Designing a minibinder against (S)-2-hydroxypropylphosphonic acid epoxidase

Target sequence: MDVRTLAVGKAHLEALLATRKMTLEHLQDVRHDATQVYFDGLEHLQNVAQYLAIPLSEFFVGQTQSDLDDGVKIARRNGGFKREEIRGGVHYYTYEHLVTTNQDPGLMALRLDLHSDDEQPLRLNGGHGSREIVYVTRGAVRVRWVGDNDELKEDVLNEGDSIFILPNVPHSFTNHVGGAKSEIIAINYG

Starting binder sequence: MDEDDKNKTDYEKLQDRLDKKLLQTGKEFLEKYGDDKYSELNELLSKIVDEWLSDFIKEQAEKPWN

This is the structural model for those sequences.
């Protein structure tokens, strides 16, 4: 019985099923107790993963040690990782990382202080392999990005405005008002 | 045209590689040690996922995001 059994945390599996609006009862060929769900080997688990359209690796995420306190993790301002972004000698950003968790490795959220404006050379990033939403918390921000046919596009975002950016779209954020220090939150996911 | 496949995220790409790694590792493990070691296989696969995701998080922290 237990010779060919792979176990997955019951709460974790239920969370995965909920993303597909399903419950454990929709998996009629699995056994479970109060804390675990048991699969008849790796092939059984892979078939379930394919049925749910969920990567096999998701079943193993966080199975070692959760970094959450009963489903919650708090990060304090100035307690997180910070770094400076210098581009061609120009100070562009101070990044501060927001909370991260080993329960959602694809999520990376950042607070940025913006240090560059139109008096400095424009330096776009090369794009990145995540989806991104940016929200302006303070000041006015000039966003630039590369559109279709390598056209440079731009607009001004005011406090409370937001922008969505697809993976691999080059972009940058600068202060719209010279000498100002605007702030944005950038949430990368996917 | 399937534009979304062309815009697969770095995490989604990692998951593809990780799924292949888990399946190959599982196949090799079971061929070598047999069916009565599934607890050890469960630990091994969980460790691989944890290590690869930890490395991914570390790499992502150093990117020029904006």
């Amino acid at each position: 019985m237990d010779v060919r059994t792979l176990a997955v945390g019951k709460a974790h599996l239920e969370a995965l099923l909920a993303t597909r609006k399903m419950t454990l009862e929709h998996l009629q060929d699995v056994r479970h107790d109060a804390t675990q769900v048991y699969f008849d080997g790796l092939e059984h688990l892979q078939n379930v993963a394919q049925y749910l359209a969920i990567p096999l690796s998701e079943f193993f995420v966080g199975q070692t040690q959760s970094d959450l306190d009963d489903g919650v993790k708090i990060a304090r301002r100035n307690g997180g990782f910070k770094r400076e972004e210098i581009r061609g000698g120009v100070h562009y950003y101070t990044y501060e990382h927001l909370v991260t968790t080993n329960q959602d490795p694809g999520l990376m959220a950042l607070r940025l202080d913006l240090h560059s404006d139109d008096e400095q050379p424009l330096r776009l990033n090369g794009g990145h392999g995540s989806r991104e939403i940016v929200y302006v918390t303070r000041g006015a921000v000039r966003v630039r990005w590369v559109g279709d046919n390598d056209e440079l596009k731009e607009d001004v975002l005011n406090e409370g405005d937001s922008i969505f950016i697809l993976p691999n779209v080059p972009h940058s954020f600068t202060n719209h008002v010279g000498g100002a220090k605007s702030e944005i939150i950038a949430i990368n996911y996917g | 045209m399937d534009e979304d496949d062309k815009n697969k995220t770095d995490y989604e790409k990692l998951q593809d590689r990780l799924d292949k790694k888990l399946l190959q590792t599982g196949k090799e493990f079971l061929e070598k040690y047999g069916d009565d070691k599934y607890s050890e296989l469960n630990e091994l696969l969980s460790k691989i996922v944890d290590e690869w995701l930890s490395d991914f998080i570390k790499e992502q922290a150093e990117k020029p995001w904006n």

All structures and outcomes here are computed predictions, and none has been confirmed by experiment.

Step 1. Provided P64G is present, the binder's predicted hold on the target stays about the same. P64, in the binder's tail, only grazes target R83, E85, R87, Y95 and N125, and glycine is similarly detached. The backbone of neighboring W65 loses hydrogen bonds to target N125, H128 and H171, while the residue gains contact with target S130. Glycine's flexibility may let the tail resettle at little net cost. The starting binder remains the best design so far.

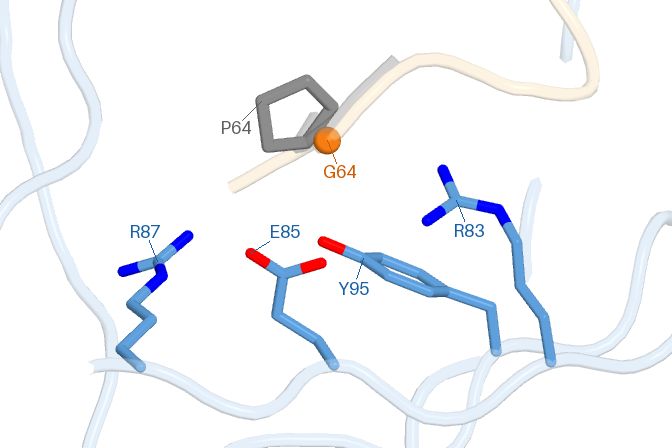
P64G near target R83, E85, R87 and Y95, with the old side chain gray, the new one orange and target residues blue. Only one of the repeated predictions is pictured each time, with dashes for its possible hydrogen bonds; the description keeps to bonds found in a majority of the models.

Step 2. The mutant Y38F/N42F has roughly preserved predicted binding. Both mutations remove polar groups from the binder's second helix. F38 still lies against target R4, T5 and L6, but loses target G41 and the hydrogen bond to the backbone of target L42. F42 gives up a hydrogen bond to the backbone of target A7, keeps target L6, and reaches target F60 and Q63. Added nonpolar contact may offset the lost bonds. Neither mutation is kept.

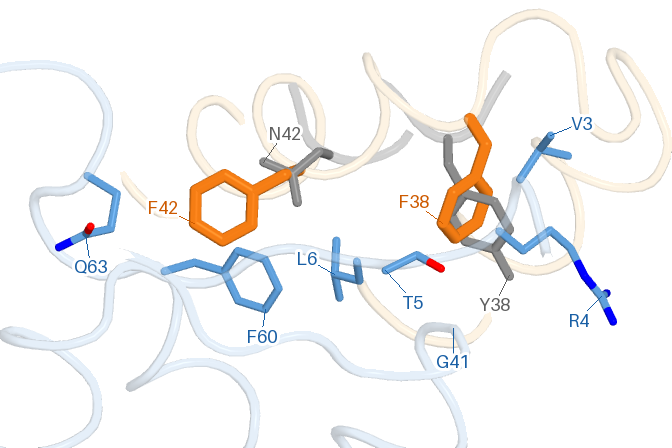
Y38F/N42F among target R4, T5, L6, G41, F60 and Q63.

Step 3. Introducing W65Y into the binder leaves its predicted affinity about where it was. Tyrosine no longer rests against target Y95, but still sits among target M108, L110, H128 and N188, and its backbone hydrogen bonds persist. Elsewhere, binder Y38 loses its bond to target L42. A smaller aromatic ring seems sufficient in this pocket, and the starting design stays.

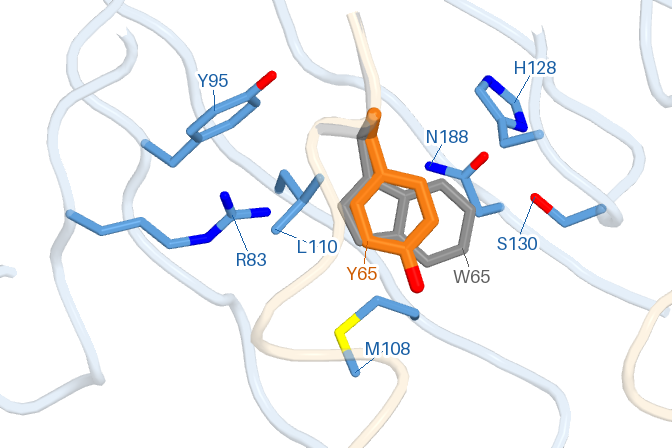
W65Y beside target Y95, M108, L110, H128 and N188.

Step 4. With T9A/Q15M/L22R, predicted binding suffers severely. The variant cannot be placed reliably on the target, so only the old contacts can guide us. T9 hydrogen-bonded to the backbone of target G190, Q15 hydrogen-bonded to target E58, and L22 nestled against target L56, S57 and F60. The mutations remove hydrogen-bonding groups and bring a charge to a largely nonpolar patch. Any of these could be responsible, and all are discarded.

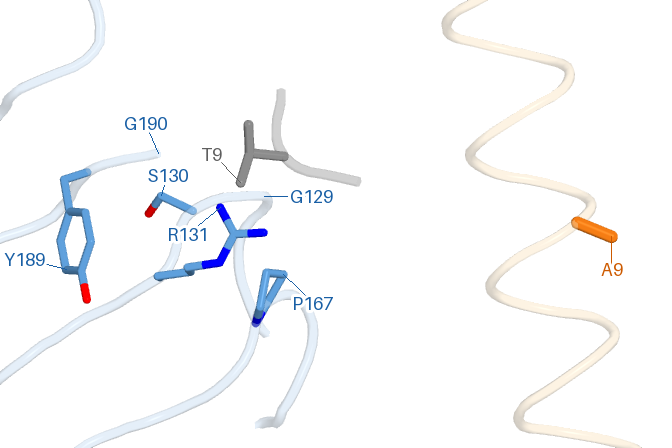
T9A near target S130, R131 and G190, with the variant laid onto the earlier design's pose.

Step 5. Predicted affinity after S46L/E62K/W65Y is improved. In the second helix, S46 only skimmed the target, whereas leucine settles against target F60 and Q63. K62 forms a backbone hydrogen bond to target R83, which E62 merely brushed, and Y65 sits as in step 3. Since W65Y alone was neutral, the gain plausibly comes from nonpolar contact at binder position 46, from removing an acid near R83, or from both. This triple mutant becomes the best design so far.

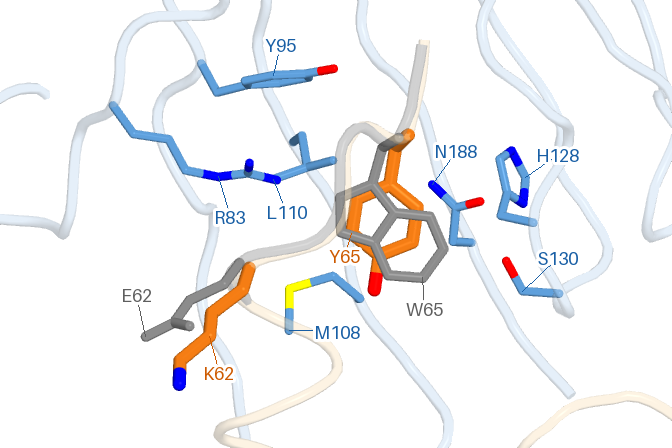
W65Y and E62K with target R83, Y95, M108, L110 and H128.

Step 6. With K63A/Y65F in place, the binder's modelled grip holds about steady. Binder residue 63 bonds to target R83 through its backbone, which alanine does equally well. F65 occupies the same pocket as tyrosine and adds ring contact with target Y95, though its backbone loses the bonds to target N125, H128 and H171. Neither the lysine side chain nor the tyrosine hydroxyl appears essential. The pair is not carried forward.

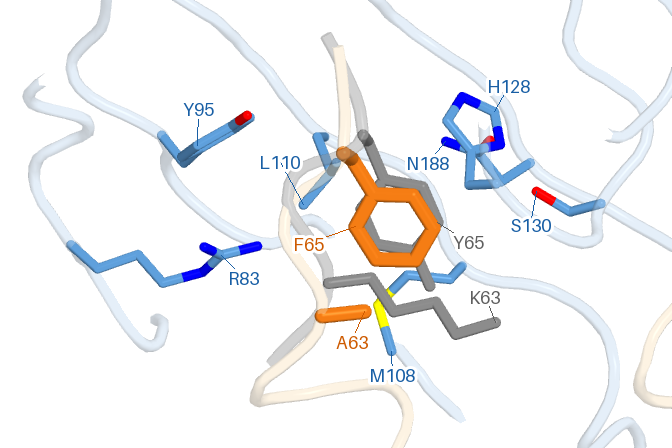
Y65F and K63A with target R83, Y95, M108, L110 and H128.

Step 7. The mutant N66T largely preserves predicted binding. Like asparagine, threonine at the binder's last position contacts target Y93, L112 and F173 and hydrogen-bonds to target E132. It loses target Y95, but its backbone still bonds to target R87 and Y93 and now also to N125. Either small polar residue seems to suit this partly polar pocket, and N66 stays.

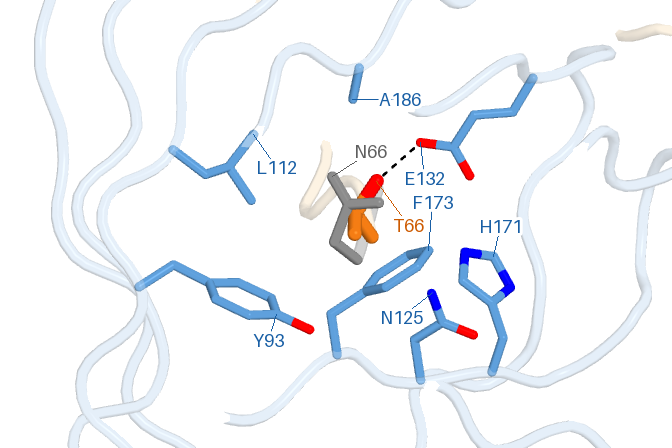
N66T among target Y93, L112, N125, E132 and F173.

Step 8. Introducing N42Q raises the binder's predicted affinity. Asparagine touched target L6 and hydrogen-bonded to the backbone of target A7. Glutamine does both and also lies against A7, while binder L46 gains contact with target T64. One extra methylene probably lets the same amide fit more snugly along this target strand. N42Q joins the best design so far.

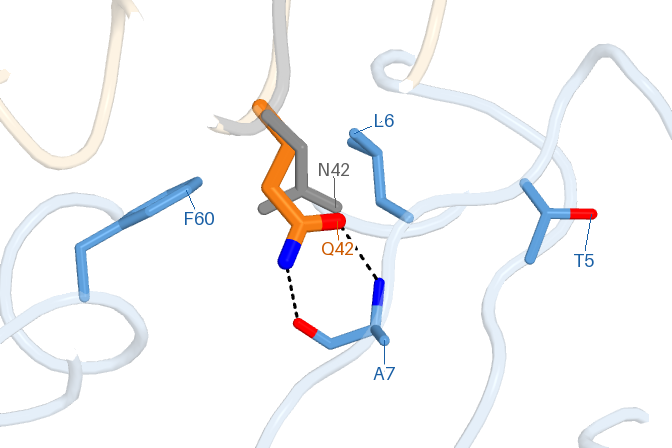
N42Q beside target T5, L6, A7 and F60.

Step 9. As for E12D/Q42M, predicted binding suffers badly. D12, in the first helix, retains the salt bridge to target R131. M42 touches target L6 and L42 but has no amide for the A7 backbone. Despite some new contacts elsewhere, binder T9 and Y11 lose their hydrogen bonds to target G190 and E58, and binder L18 leaves target S57. The lost amide may matter, or the shorter acid may pull the helix out of place; this pair cannot separate the two. Both are dropped.

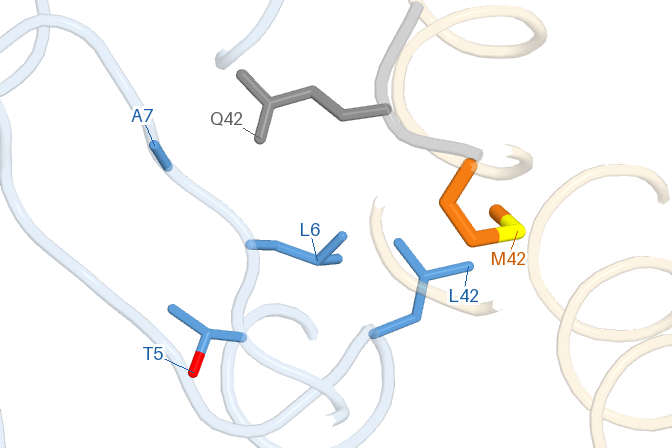
Q42M beside target T5, L6, A7 and L42.

Step 10. Predicted affinity after E12R is essentially unchanged. Reversing the charge breaks the salt bridge to target R131, and the arginine finds no lasting partner, although the backbone of binder K6 gains a hydrogen bond to target N168. Salt bridges exposed to water often contribute little, which may be the case here. E12 is retained.

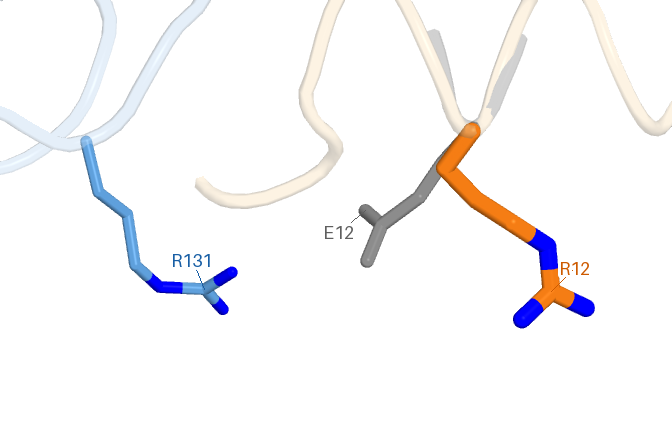
E12R near target R131.

Step 11. Provided Y11S is present, the binder's predicted hold loosens sharply. Y11, early in the first helix, lay against target P105, G106 and G190 and hydrogen-bonded to target E58. Serine also has a hydroxyl, but it is too short to do either job and only grazes the glycines. The tyrosine likely acts as an anchor, filling space while reaching a polar partner, and it stays.

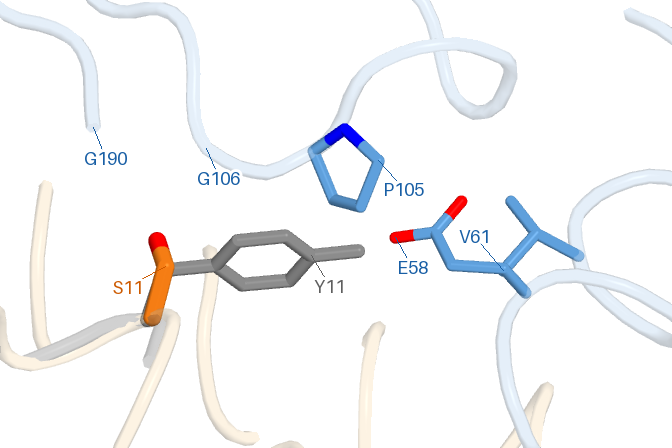
Y11S among target E58, P105, G106 and G190.

Step 12. The mutant L46I shows diminished predicted binding. Isoleucine keeps contact with target F60 and Q63 but loses T64, and the distant binder T9 loses its bond to target G190. The two side chains are equal in size and similarly nonpolar, so shape is the likely cause: isoleucine branches closer to the backbone and may fit this surface less well. Leucine remains.

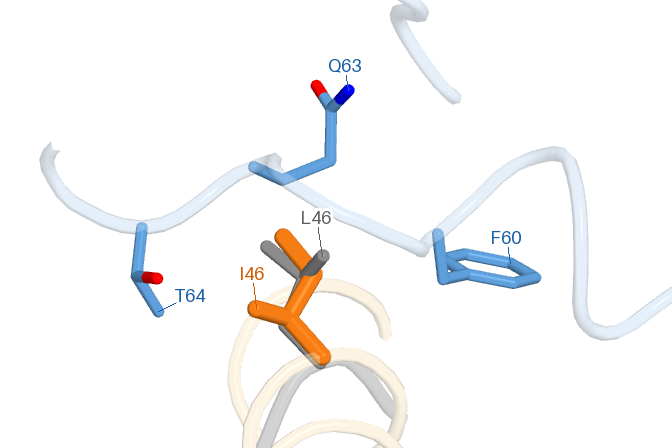
L46I against target F60, Q63 and T64.

Step 13. Introducing Q42E lowers the binder's predicted affinity. Glutamate still touches target L6, but loses both the close contact and the hydrogen bond with target A7. It has nearly glutamine's shape, yet carries a charge and cannot donate a hydrogen bond, which probably makes it a poor partner for this stretch of backbone. Q42 is kept.

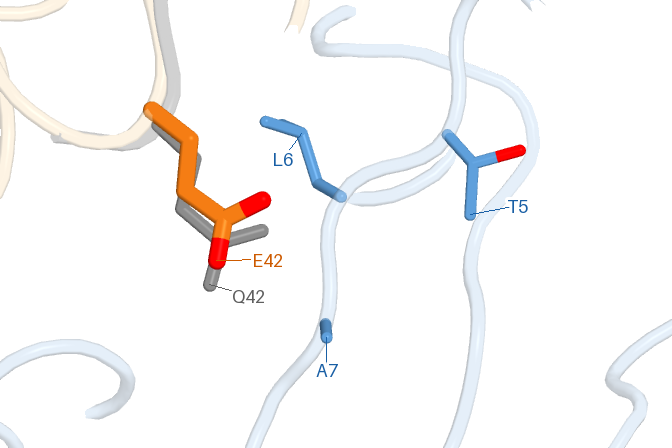
Q42E beside target T5, L6 and A7.

Step 14. On the matter of E12Y, predicted binding is little affected. The salt bridge to target R131 disappears, and the ring makes only glancing contact with target G190. As in step 10, the bridge looks dispensable, and added bulk brings no evident benefit. The best design so far is unchanged.

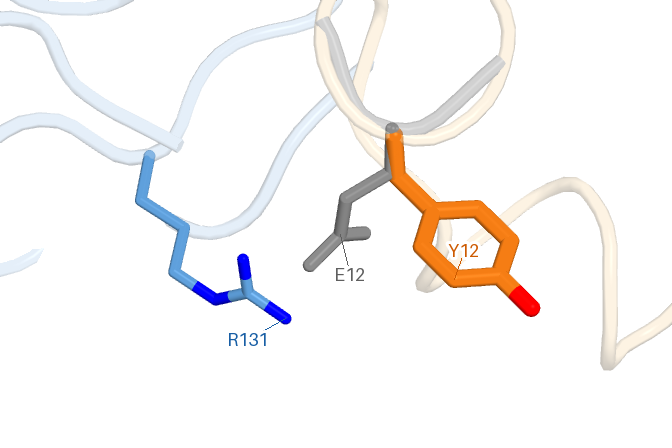
E12Y near target R131.

Step 15. Predicted affinity after L46S is reduced. Where leucine pressed against target F60, Q63 and T64, serine scarcely reaches them, and a new contact between binder L45 and target L42 does not compensate. Because this reverses just one mutation from step 5, it supports a real contribution from the leucine, probably through covering nonpolar surface. L46 stays.

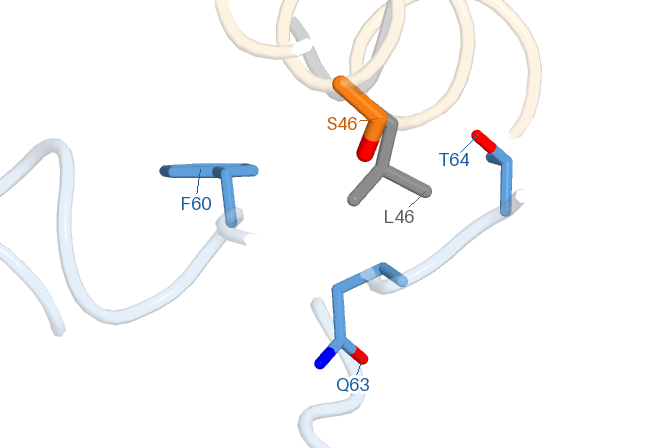
L46S facing target F60, Q63 and T64.

Step 16. Provided N7E/L53T is present, the binder's predicted hold tightens. Residue 7, in the binder's opening loop, is peripheral: asparagine brushed target R131 and P167, and glutamate brushes only P167. In the second helix, T53 keeps target P105 but gives up V61. Binder F56 now also meets P105, while binder Y11 loses contact with target G190. The smaller threonine might make room for F56, but the contacts do not clearly explain the gain, and neither mutation is tested alone. Both enter the best design so far.

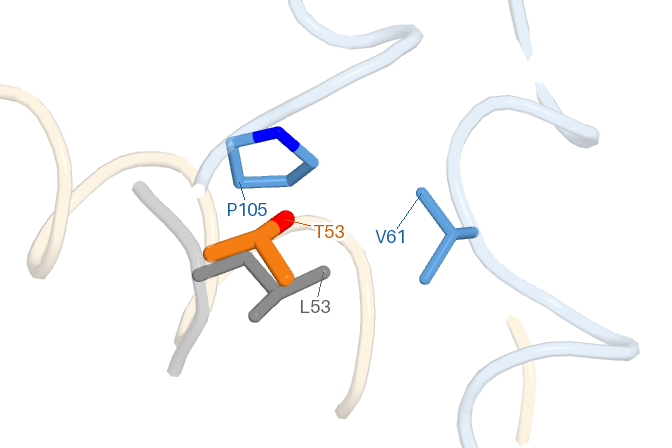
L53T beside target V61 and P105.

Step 17. The mutant E12V leaves predicted binding roughly preserved. Valine cannot form the salt bridge to target R131 and only skims target G190, while binder Y38 picks up contact with target V3. Basic, aromatic and small nonpolar residues have now all been tolerated here, suggesting that this side chain carries little load. The mutation is not kept.

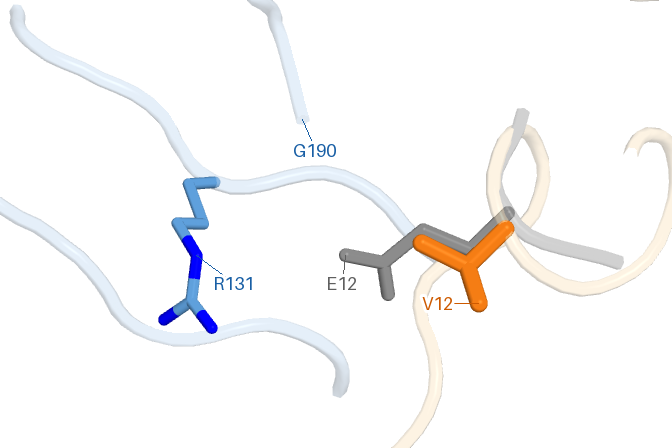
E12V near target R131 and G190.

Step 18. Introducing E12S/Q42N/N66T lowers the binder's predicted affinity. S12 has no stable target partner. N42 still bonds to the backbone of target A7 but no longer lies against that residue. T66 keeps its bond to target E132 while losing those to Y93 and Y95, and the backbones of binder K63 and Y65 lose bonds to target R83 and N125. Q42N is the likeliest cause, since it undoes step 8 and single changes at the other two positions were neutral, but it is not isolated here. All three are dropped.

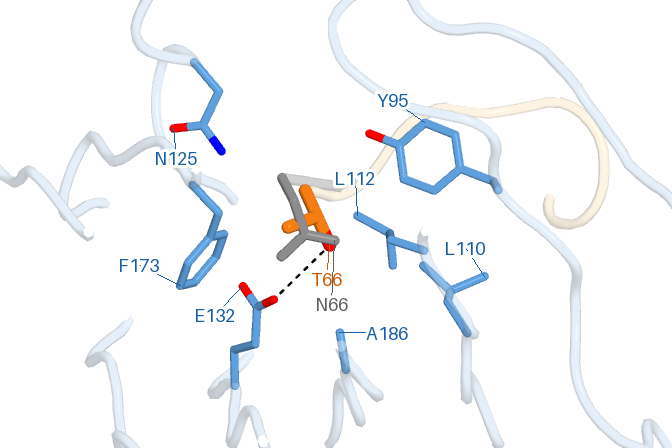
N66T among target Y95, L112, N125, E132 and F173.

The best design overall comes from step 16. It carries N7E/N42Q/S46L/L53T/E62K/W65Y, has a confidently modelled interface, and is predicted to bind far better than the starting binder.

Final binder sequence: MDEDDKEKTDYEKLQDRLDKKLLQTGKEFLEKYGDDKYSELQELLLKIVDEWTSDFIKEQAKKPYN

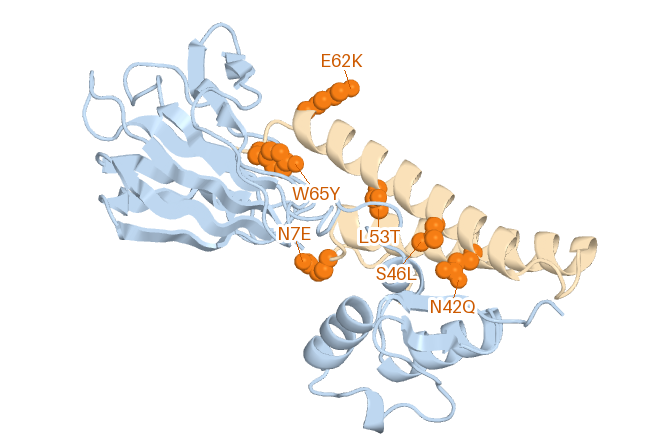
The final complex, with the target pale blue, the binder pale orange and side chains that differ from the start as orange spheres.

What does this target want from a binder? Along the first helix, the predictions favor tyrosine at binder position 11, covering target P105 and G106 while bonding to E58. Binder T9, Q15 and L22 are worth preserving, though they are only tested together. Binder D19, which bonds to target L56 and S57, also looks central but is never varied. Position 12 accepts very different side chains, although aspartate and serine appear only in combinations that fare worse.

Along the second helix, the predictions favor glutamine at binder position 42, a neutral amide long enough to lie along target L6 and A7, and leucine at 46 against target F60. Binder residues 53, 56 and 57 gather around target P105, with T53 favored in company with E7. The tail attaches largely through its backbone and tolerates more change, with an aromatic ring at 65 against target M108 and L110 and a small polar residue at 66 near target E132.

The predictions argue against serine at binder position 11, glutamate at 42, isoleucine or serine at 46, and the combinations T9A/Q15M/L22R and E12D/Q42M. Overall, they favor side chains of well-matched length and shape at positions 11, 42 and 46, and place little weight on the salt bridge to target R131.